Biochemist: The target is the gammaproteobacterial [ribosomal protein bS18]-alanine N-acetyltransferase: MHEFDVPVVIAIERAGYGFPWSEGIFRDCLRVGYICRVVDVEGTMAGYGIMSTGAGEAHILNVCMREQFRGRGLARRLMLHLLERARAAGMREAFLEVRPSNTIAGHLYATLGFEKVGMRRGYYQAAQGREDAAVLRLSLDCGPN

The starting design is a 73-residue minibinder: MKFTKKELKEMLKIFRKVEKKHPEYFKDYDESQFEKKMYVYLKKYGSKKKVMAHFRLYLEIINKRGFPYLNAF

This is the structural model for those sequences.
Amino acid sequence: MHEFDVPVVIAIERAGYGFPWSEGIFRDCLRVGYICRVVDVEGTMAGYGIMSTGAGEAHILNVCMREQFRGRGLARRLMLHLLERARAAGMREAFLEVRPSNTIAGHLYATLGFEKVGMRRGYYQAAQGREDAAVLRLSLDCGPN
Amino acid sequence: MKFTKKELKEMLKIFRKVEKKHPEYFKDYDESQFEKKMYVYLKKYGSKKKVMAHFRLYLEIINKRGFPYLNAF
């Protein structure tokens, strides 16, 4: 992902989320040095992923795919790429949080080997109050450190 | 390398503002965990400036959306 991708990333973000990240947040992710990836299908951006790494932990912060590009395995391929980058960076674990109501994403993460390790009550904003977050963890095969 | 008392106070002030707006996000979160995490990221970045920028960004993400994908904070 480059600065010139941000306008298209924001368009996808706003279409995909009820409470989207701001443009400033995406630009700050690039500036701080998070792992920021776009998925391109024949010159069209299909989606993106944002991951931070530190102290043996990878945090998958945002993964979003345009609706017309879903069902092609692109989100899975993006996740596998991010996890490989996390392994290459020496991370031992990957974490993410997902709405329990997002069963499609939850199923994808389960097929990647993520396991539920906790809940955060009222973590997500919702139309009628708040929704809990399921905390998922994956062990990365980085060796015995 | 250590954060100065001034640097820690600045970051805790930002953290407390977000905690006040979203107390449910931090219900069982001890402030000492925040300082510990700053030192964890200092080992990665080797720069106090980058660590502070990271946590400002992390807290801004929480403040804006009720963070959909963060967990290890």

How does it sit?

Structural biologist: The binder's second helix lies against target Thr53 to Ala55. Its third helix sets Leu57 and Ile61 on a largely hydrophobic patch including target Trp21, Ile25, Val32 and Tyr34, and its tail loop reaches target Tyr17, Tyr123 and Tyr124. All structures and binding changes here are computed, not measured.

Biochemist: Do Y25D, R65M and Y69L together leave binding unchanged?

Structural biologist: Yes, predicted binding is about the same, so the start remains our baseline. Binder Asp25 gains a salt bridge to target Arg120, while Met65 gives up arginine's bridge to target Glu13, and Leu69 loses tyrosine's packing against target Tyr17. The gain and losses may cancel.

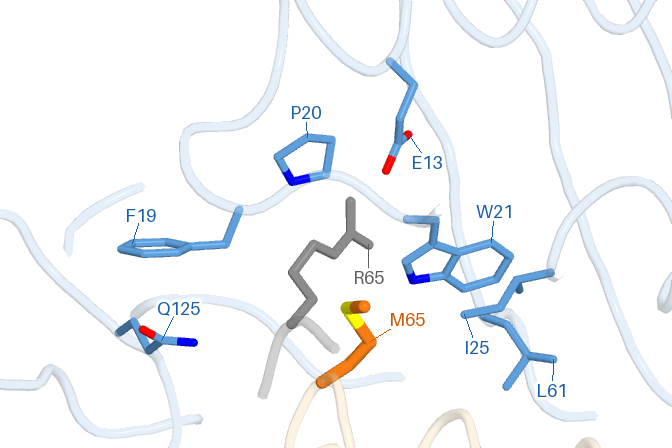
R65M near target Glu13 and Trp21, with the old side chain gray, the new one orange and target residues blue. In every panel, a dashed line is a polar contact in that particular model; the description keeps to bonds found in a majority of the models.

Biochemist: Does binding rise after Y41H?

Structural biologist: No, it stays roughly flat in the prediction, and the baseline stands. In the second helix, tyrosine rests against target Gly54, which histidine only grazes. The pose shifts and binder Tyr69 reaches target Phe95 and Val135, perhaps compensating.

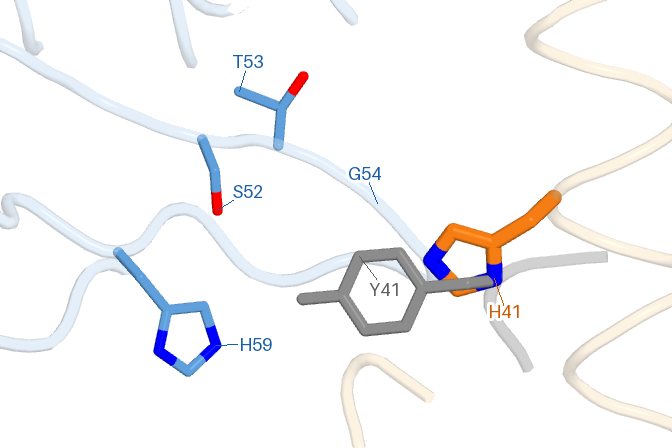
Y41H beside target Thr53 and Gly54.

Biochemist: Should I expect Y25A, K64E and Y69I to leave binding intact, or change it?

Structural biologist: Expect a change for the better; this becomes the baseline. Binder Ala25 and Ile69 only brush target Arg120, losing the tyrosines' packing against target Tyr123 and Tyr17. Glu64 lies against target Ile25 just as lysine does. These contacts don't explain the gain.

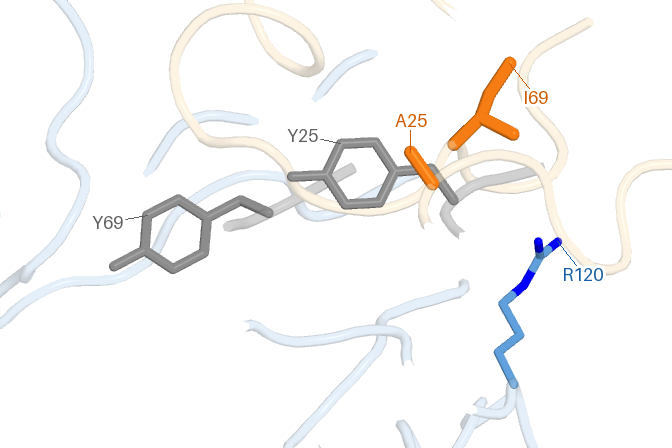
Y69I and Y25A near target Arg120, with the old binder laid onto the new pose.

Biochemist: Does the F67G variant retain, exceed or fall short of the baseline's binding?

Structural biologist: It is predicted to roughly retain it, and isn't carried forward. The tail's phenylalanine hardly reaches target Tyr123, so there may be little to lose, and glycine hydrogen-bonds to that residue through its backbone.

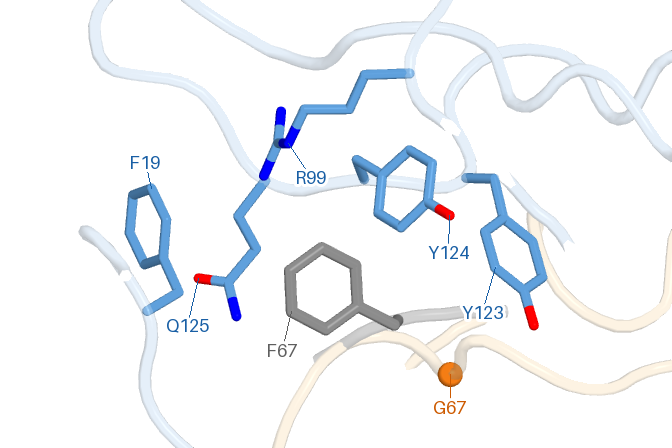
F67G near target Tyr123 and Tyr124.

Biochemist: Do M11I, K44E and N71D weaken or strengthen binding?

Structural biologist: They strengthen predicted binding, and all three are kept. In the second helix, Lys44's hydrogen bonds to target Thr53 give way to one from Glu44 to the backbone of target Ala55, while binder Tyr45 takes up Thr53's backbone. Neither Ile11 nor Asp71 makes steady contact. The rearranged bonds may help, but no substitution is isolated.

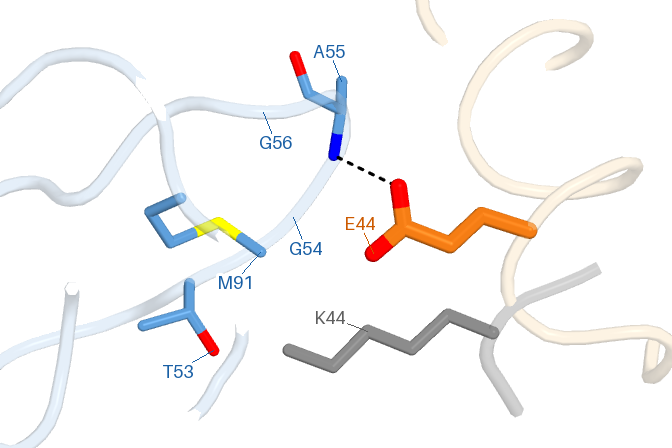
K44E beside target Thr53, Gly54 and Ala55.

Biochemist: Suppose I introduce H54Q, Y58D and L70A. What happens to binding?

Structural biologist: Modelled binding increases, giving a new baseline. In the third helix, Gln54 lacks histidine's side-chain hydrogen bond to target Tyr34, but Asp58 supplies one where tyrosine hardly touches. In the tail, Leu70 only skims target Glu97, whereas Ala70's backbone bonds to Glu97's backbone and to target Tyr109. Binder Ile69 also pairs backbones with target Leu61. A smaller side chain may let the tail settle against the target's strands, though the credit can't be divided.

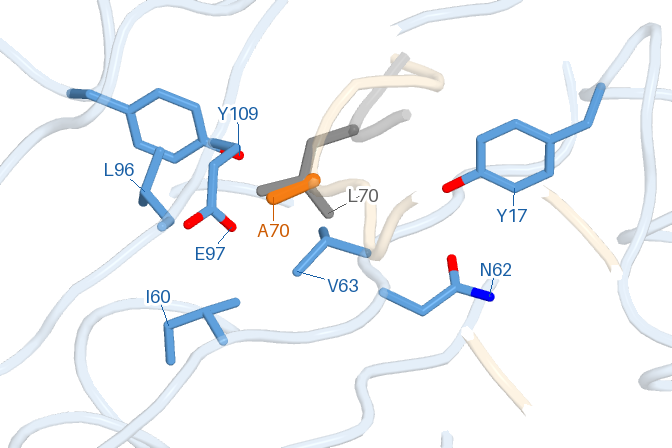
L70A among target Val63, Glu97 and Tyr109.

Biochemist: On this baseline, does F67G leave binding unchanged?

Structural biologist: No, predicted binding goes up, and glycine is kept. Binder Phe67 now sits against target Tyr123 and Tyr124, while glycine merely grazes Tyr123, so contacts don't account for it. Perhaps flexibility pays only once the tail is anchored, which would fit the earlier neutral round.

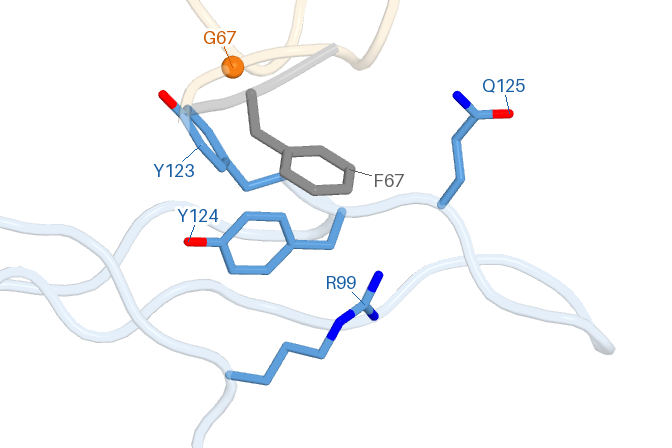
F67G beside target Arg99, Tyr123 and Tyr124.

Biochemist: Does binding rise after R65P?

Structural biologist: Yes, it rises in the prediction, and proline joins the baseline. Arginine's salt bridge to target Glu13 goes, and proline rests against target Phe19. Binder Glu64 now packs against target Trp21 in arginine's place, and Gly67's backbone hydrogen-bonds to that tryptophan. Proline's restricted backbone may shape the loop favorably.

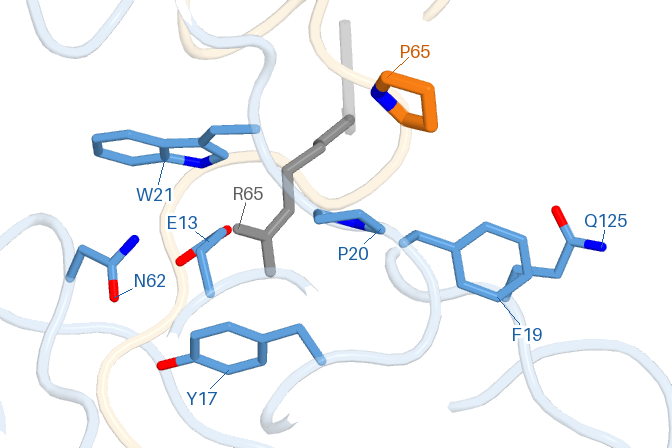
R65P near target Glu13, Phe19 and Trp21.

Biochemist: Should I expect E44Q, P65L and A72I to preserve binding or change it?

Structural biologist: Expect a large change for the worse, so the baseline stays. Binder Ala72 nestles against target Gly16, Tyr17 and Cys64, pairing backbones with target Val63 and Met65. Isoleucine keeps only the Tyr17 packing, suggesting it is too bulky. With Leu65, binder Glu64 and Gly67 lose target Trp21, so the loop may suffer too. Gln44 preserves the bond to target Ala55.

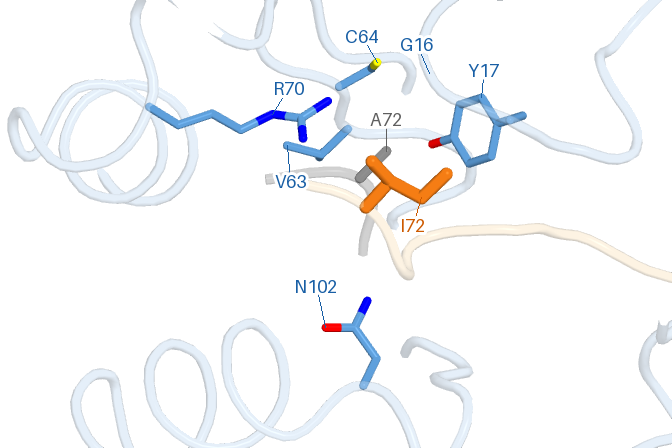
A72I beside target Gly16, Tyr17 and Cys64.

Biochemist: Does a variant with E44V, P65M and G67N match, exceed or fall short of the baseline?

Structural biologist: Its predicted binding falls far short, and it is dropped. Val44's side chain cannot hydrogen-bond to target Ala55. Met65 lies against target Trp21 instead of Phe19, and Asn67 meets target Tyr124 but loses glycine's bond to Trp21. Either the helix or the loop changes could be responsible.

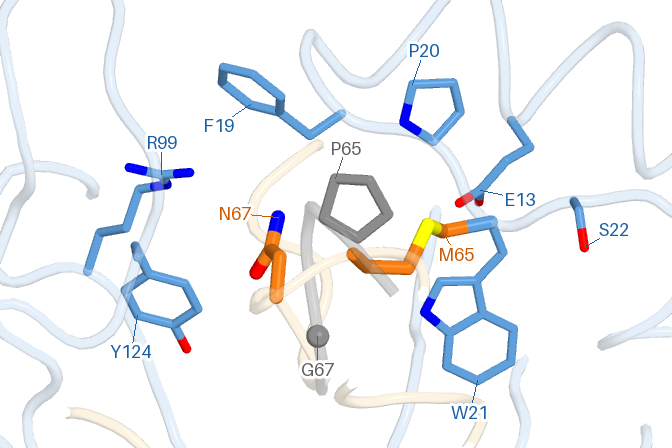
G67N and P65M near target Phe19, Trp21 and Tyr124.

Biochemist: Does D71N weaken or strengthen binding?

Structural biologist: It weakens computed binding, so aspartate stays. Though initially without steady contacts, binder Asp71 now hydrogen-bonds to the backbone of target Arg99 and, through its own backbone, to target Tyr17 and Asn102. Asparagine loses these bonds and lies against target Val98, Ala105 and Tyr109, while binder Ile69 also loses contacts. The carboxylate, a stronger acceptor than the amide, may hold the tail in register.

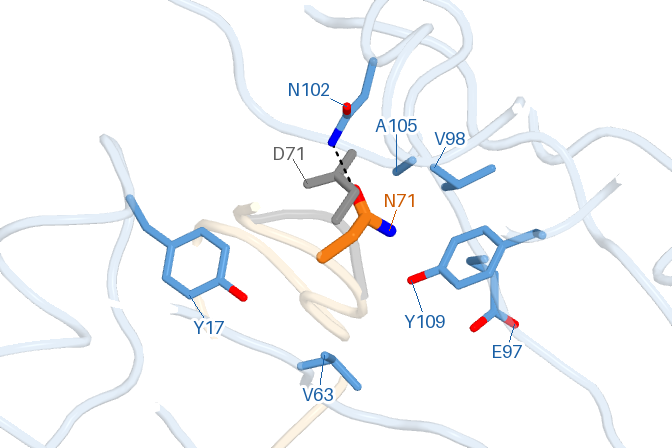
D71N among target Tyr17, Val98, Asn102 and Tyr109.

Biochemist: What happens if I introduce I62L, E64F and G67Y?

Structural biologist: Predicted binding decreases sharply, and none is kept. Leu62 packs more closely against target Tyr123, but Phe64 loses glutamate's bond to the backbone of target Ser22. Tyr67 trades glycine's bond to target Trp21 for contact with target Tyr17. The pose shifts, possibly to accommodate the rings, and binder Pro68 loses target Tyr123 and Tyr124.

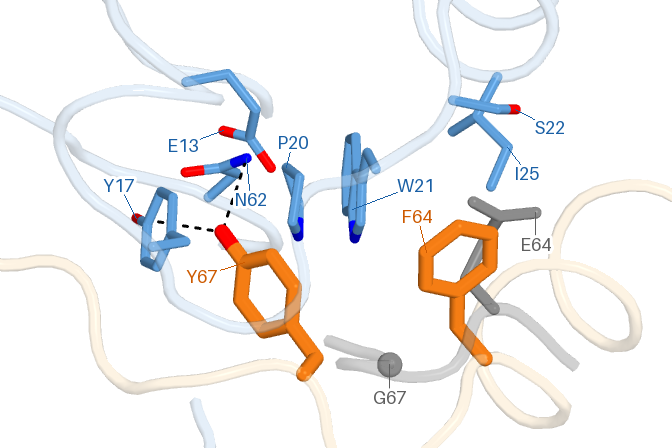
G67Y and E64F near target Tyr17, Trp21, Ser22 and Ile25.

Biochemist: Does A70Y leave binding unchanged?

Structural biologist: No, modelled binding goes down, so alanine remains. Tyrosine packs against target Ile60, Leu61, Leu96 and Glu97, but forfeits alanine's backbone bonds to target Glu97 and Tyr109. Binder Ile69 and Asp71 both lose target Arg99. As with leucine here, bulk seems to keep the backbone from its partners.

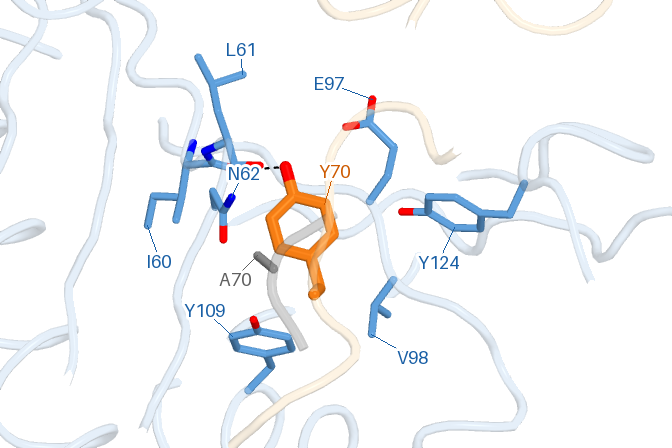
A70Y among target Ile60, Leu61, Glu97 and Tyr109.

Biochemist: Does binding rise after K37H, Q54M and I69K?

Structural biologist: No, it is predicted to fall, and the baseline holds. Lys69 gains a salt bridge to target Glu13 and further backbone pairing, but loses isoleucine's packing against target Arg99 and Tyr124, and the tail's hydrogen bonds to target Tyr17 go. His37 loses lysine's salt bridge to target Glu57, and Met54 loses glutamine's bond to target Thr53. Together, the losses apparently outweigh the gains.

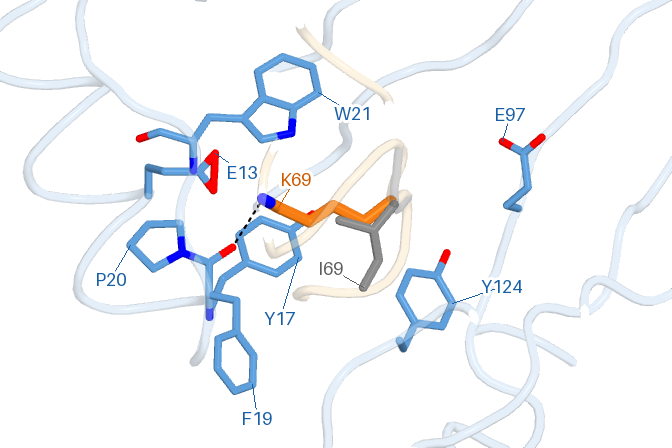
I69K near target Glu13, Tyr17 and Trp21.

Biochemist: Should I expect E24N, E60V and G66W to leave binding intact, or change it?

Structural biologist: Expect much weaker binding; these are dropped. Asn24 gains a bond to the backbone of target Arg121, and Val60 removes a negative charge near target Asp28, both seemingly helpful. But Trp66 presses against target Phe19 and Pro20, where glycine makes little contact, and binder Glu64 and Pro65 lose their hold on that target loop. Tryptophan may be displacing its neighbors, though it isn't tried alone.

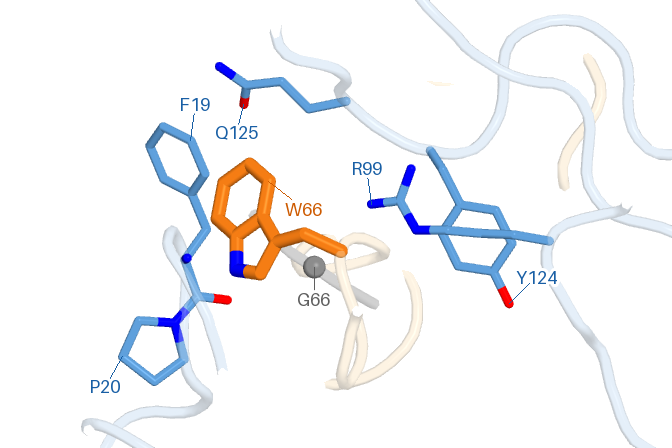
G66W beside target Phe19 and Pro20.

Biochemist: Does L57Q retain, exceed or fall short of the baseline's binding?

Structural biologist: It falls far short in the prediction, so leucine stays. From the third helix, Leu57 sits among target Asp28, Cys29, Val32 and Tyr34. The variant can't be placed reliably, so its contacts are unknown, but burying a polar amide in that patch is probably costly.

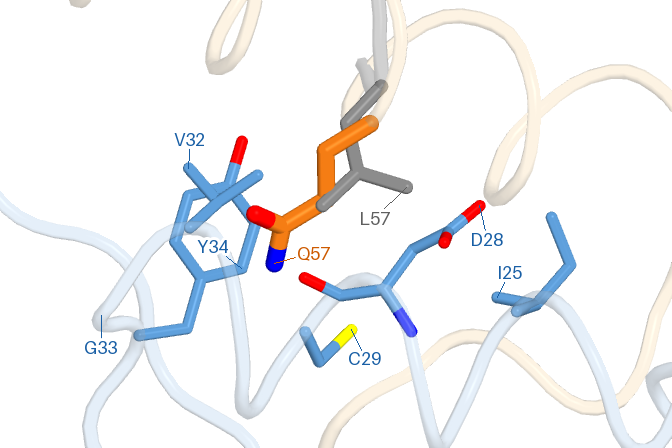
L57Q near target Cys29, Val32 and Tyr34, with the variant laid onto the earlier design's pose.

Biochemist: Which design comes out best overall?

Structural biologist: The one carrying M11I, Y25A, K44E, H54Q, Y58D, K64E, R65P, F67G, Y69I, L70A and N71D. It is predicted to bind far better than the start, with a confidently modelled interface: MKFTKKELKEILKIFRKVEKKHPEAFKDYDESQFEKKMYVYLKEYGSKKKVMAQFRLDLEIINEPGGPIADAF

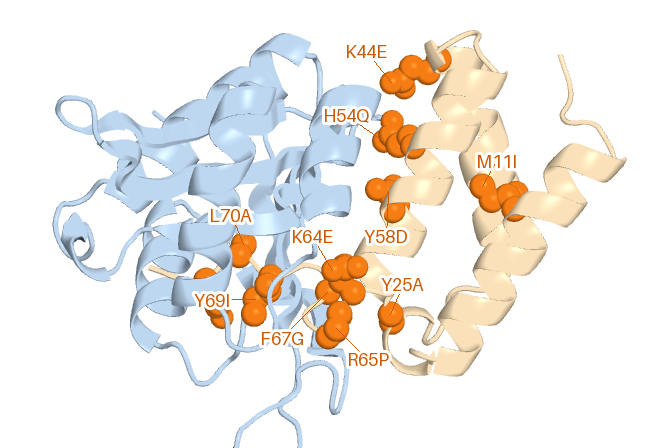
The final complex, with the target pale blue, the binder pale orange and side chains that differ from the start as orange spheres.

Biochemist: So what does this target want from a binder?

Structural biologist: The predictions favor a hydrophobic anchor at binder Leu57, a loop shaped by Pro65 and Gly67 beside target Phe19 and Trp21, and a tail whose backbone pairs with the target's strands, with a small Ala70 and an acidic Asp71. Single substitutions support each choice, though glycine's benefit depends on its surroundings.

Less certainly, grouped substitutions favor a small Ala72, a hydrophobic Ile69 and hydrogen-bonding side chains at binder positions 44, 54, 58 and 64. The predictions argue against a polar residue at 57 and against bulk at 70, and probably at 66, 67 and 72. Extra side-chain contacts seem a poor trade when they unseat the tail's backbone.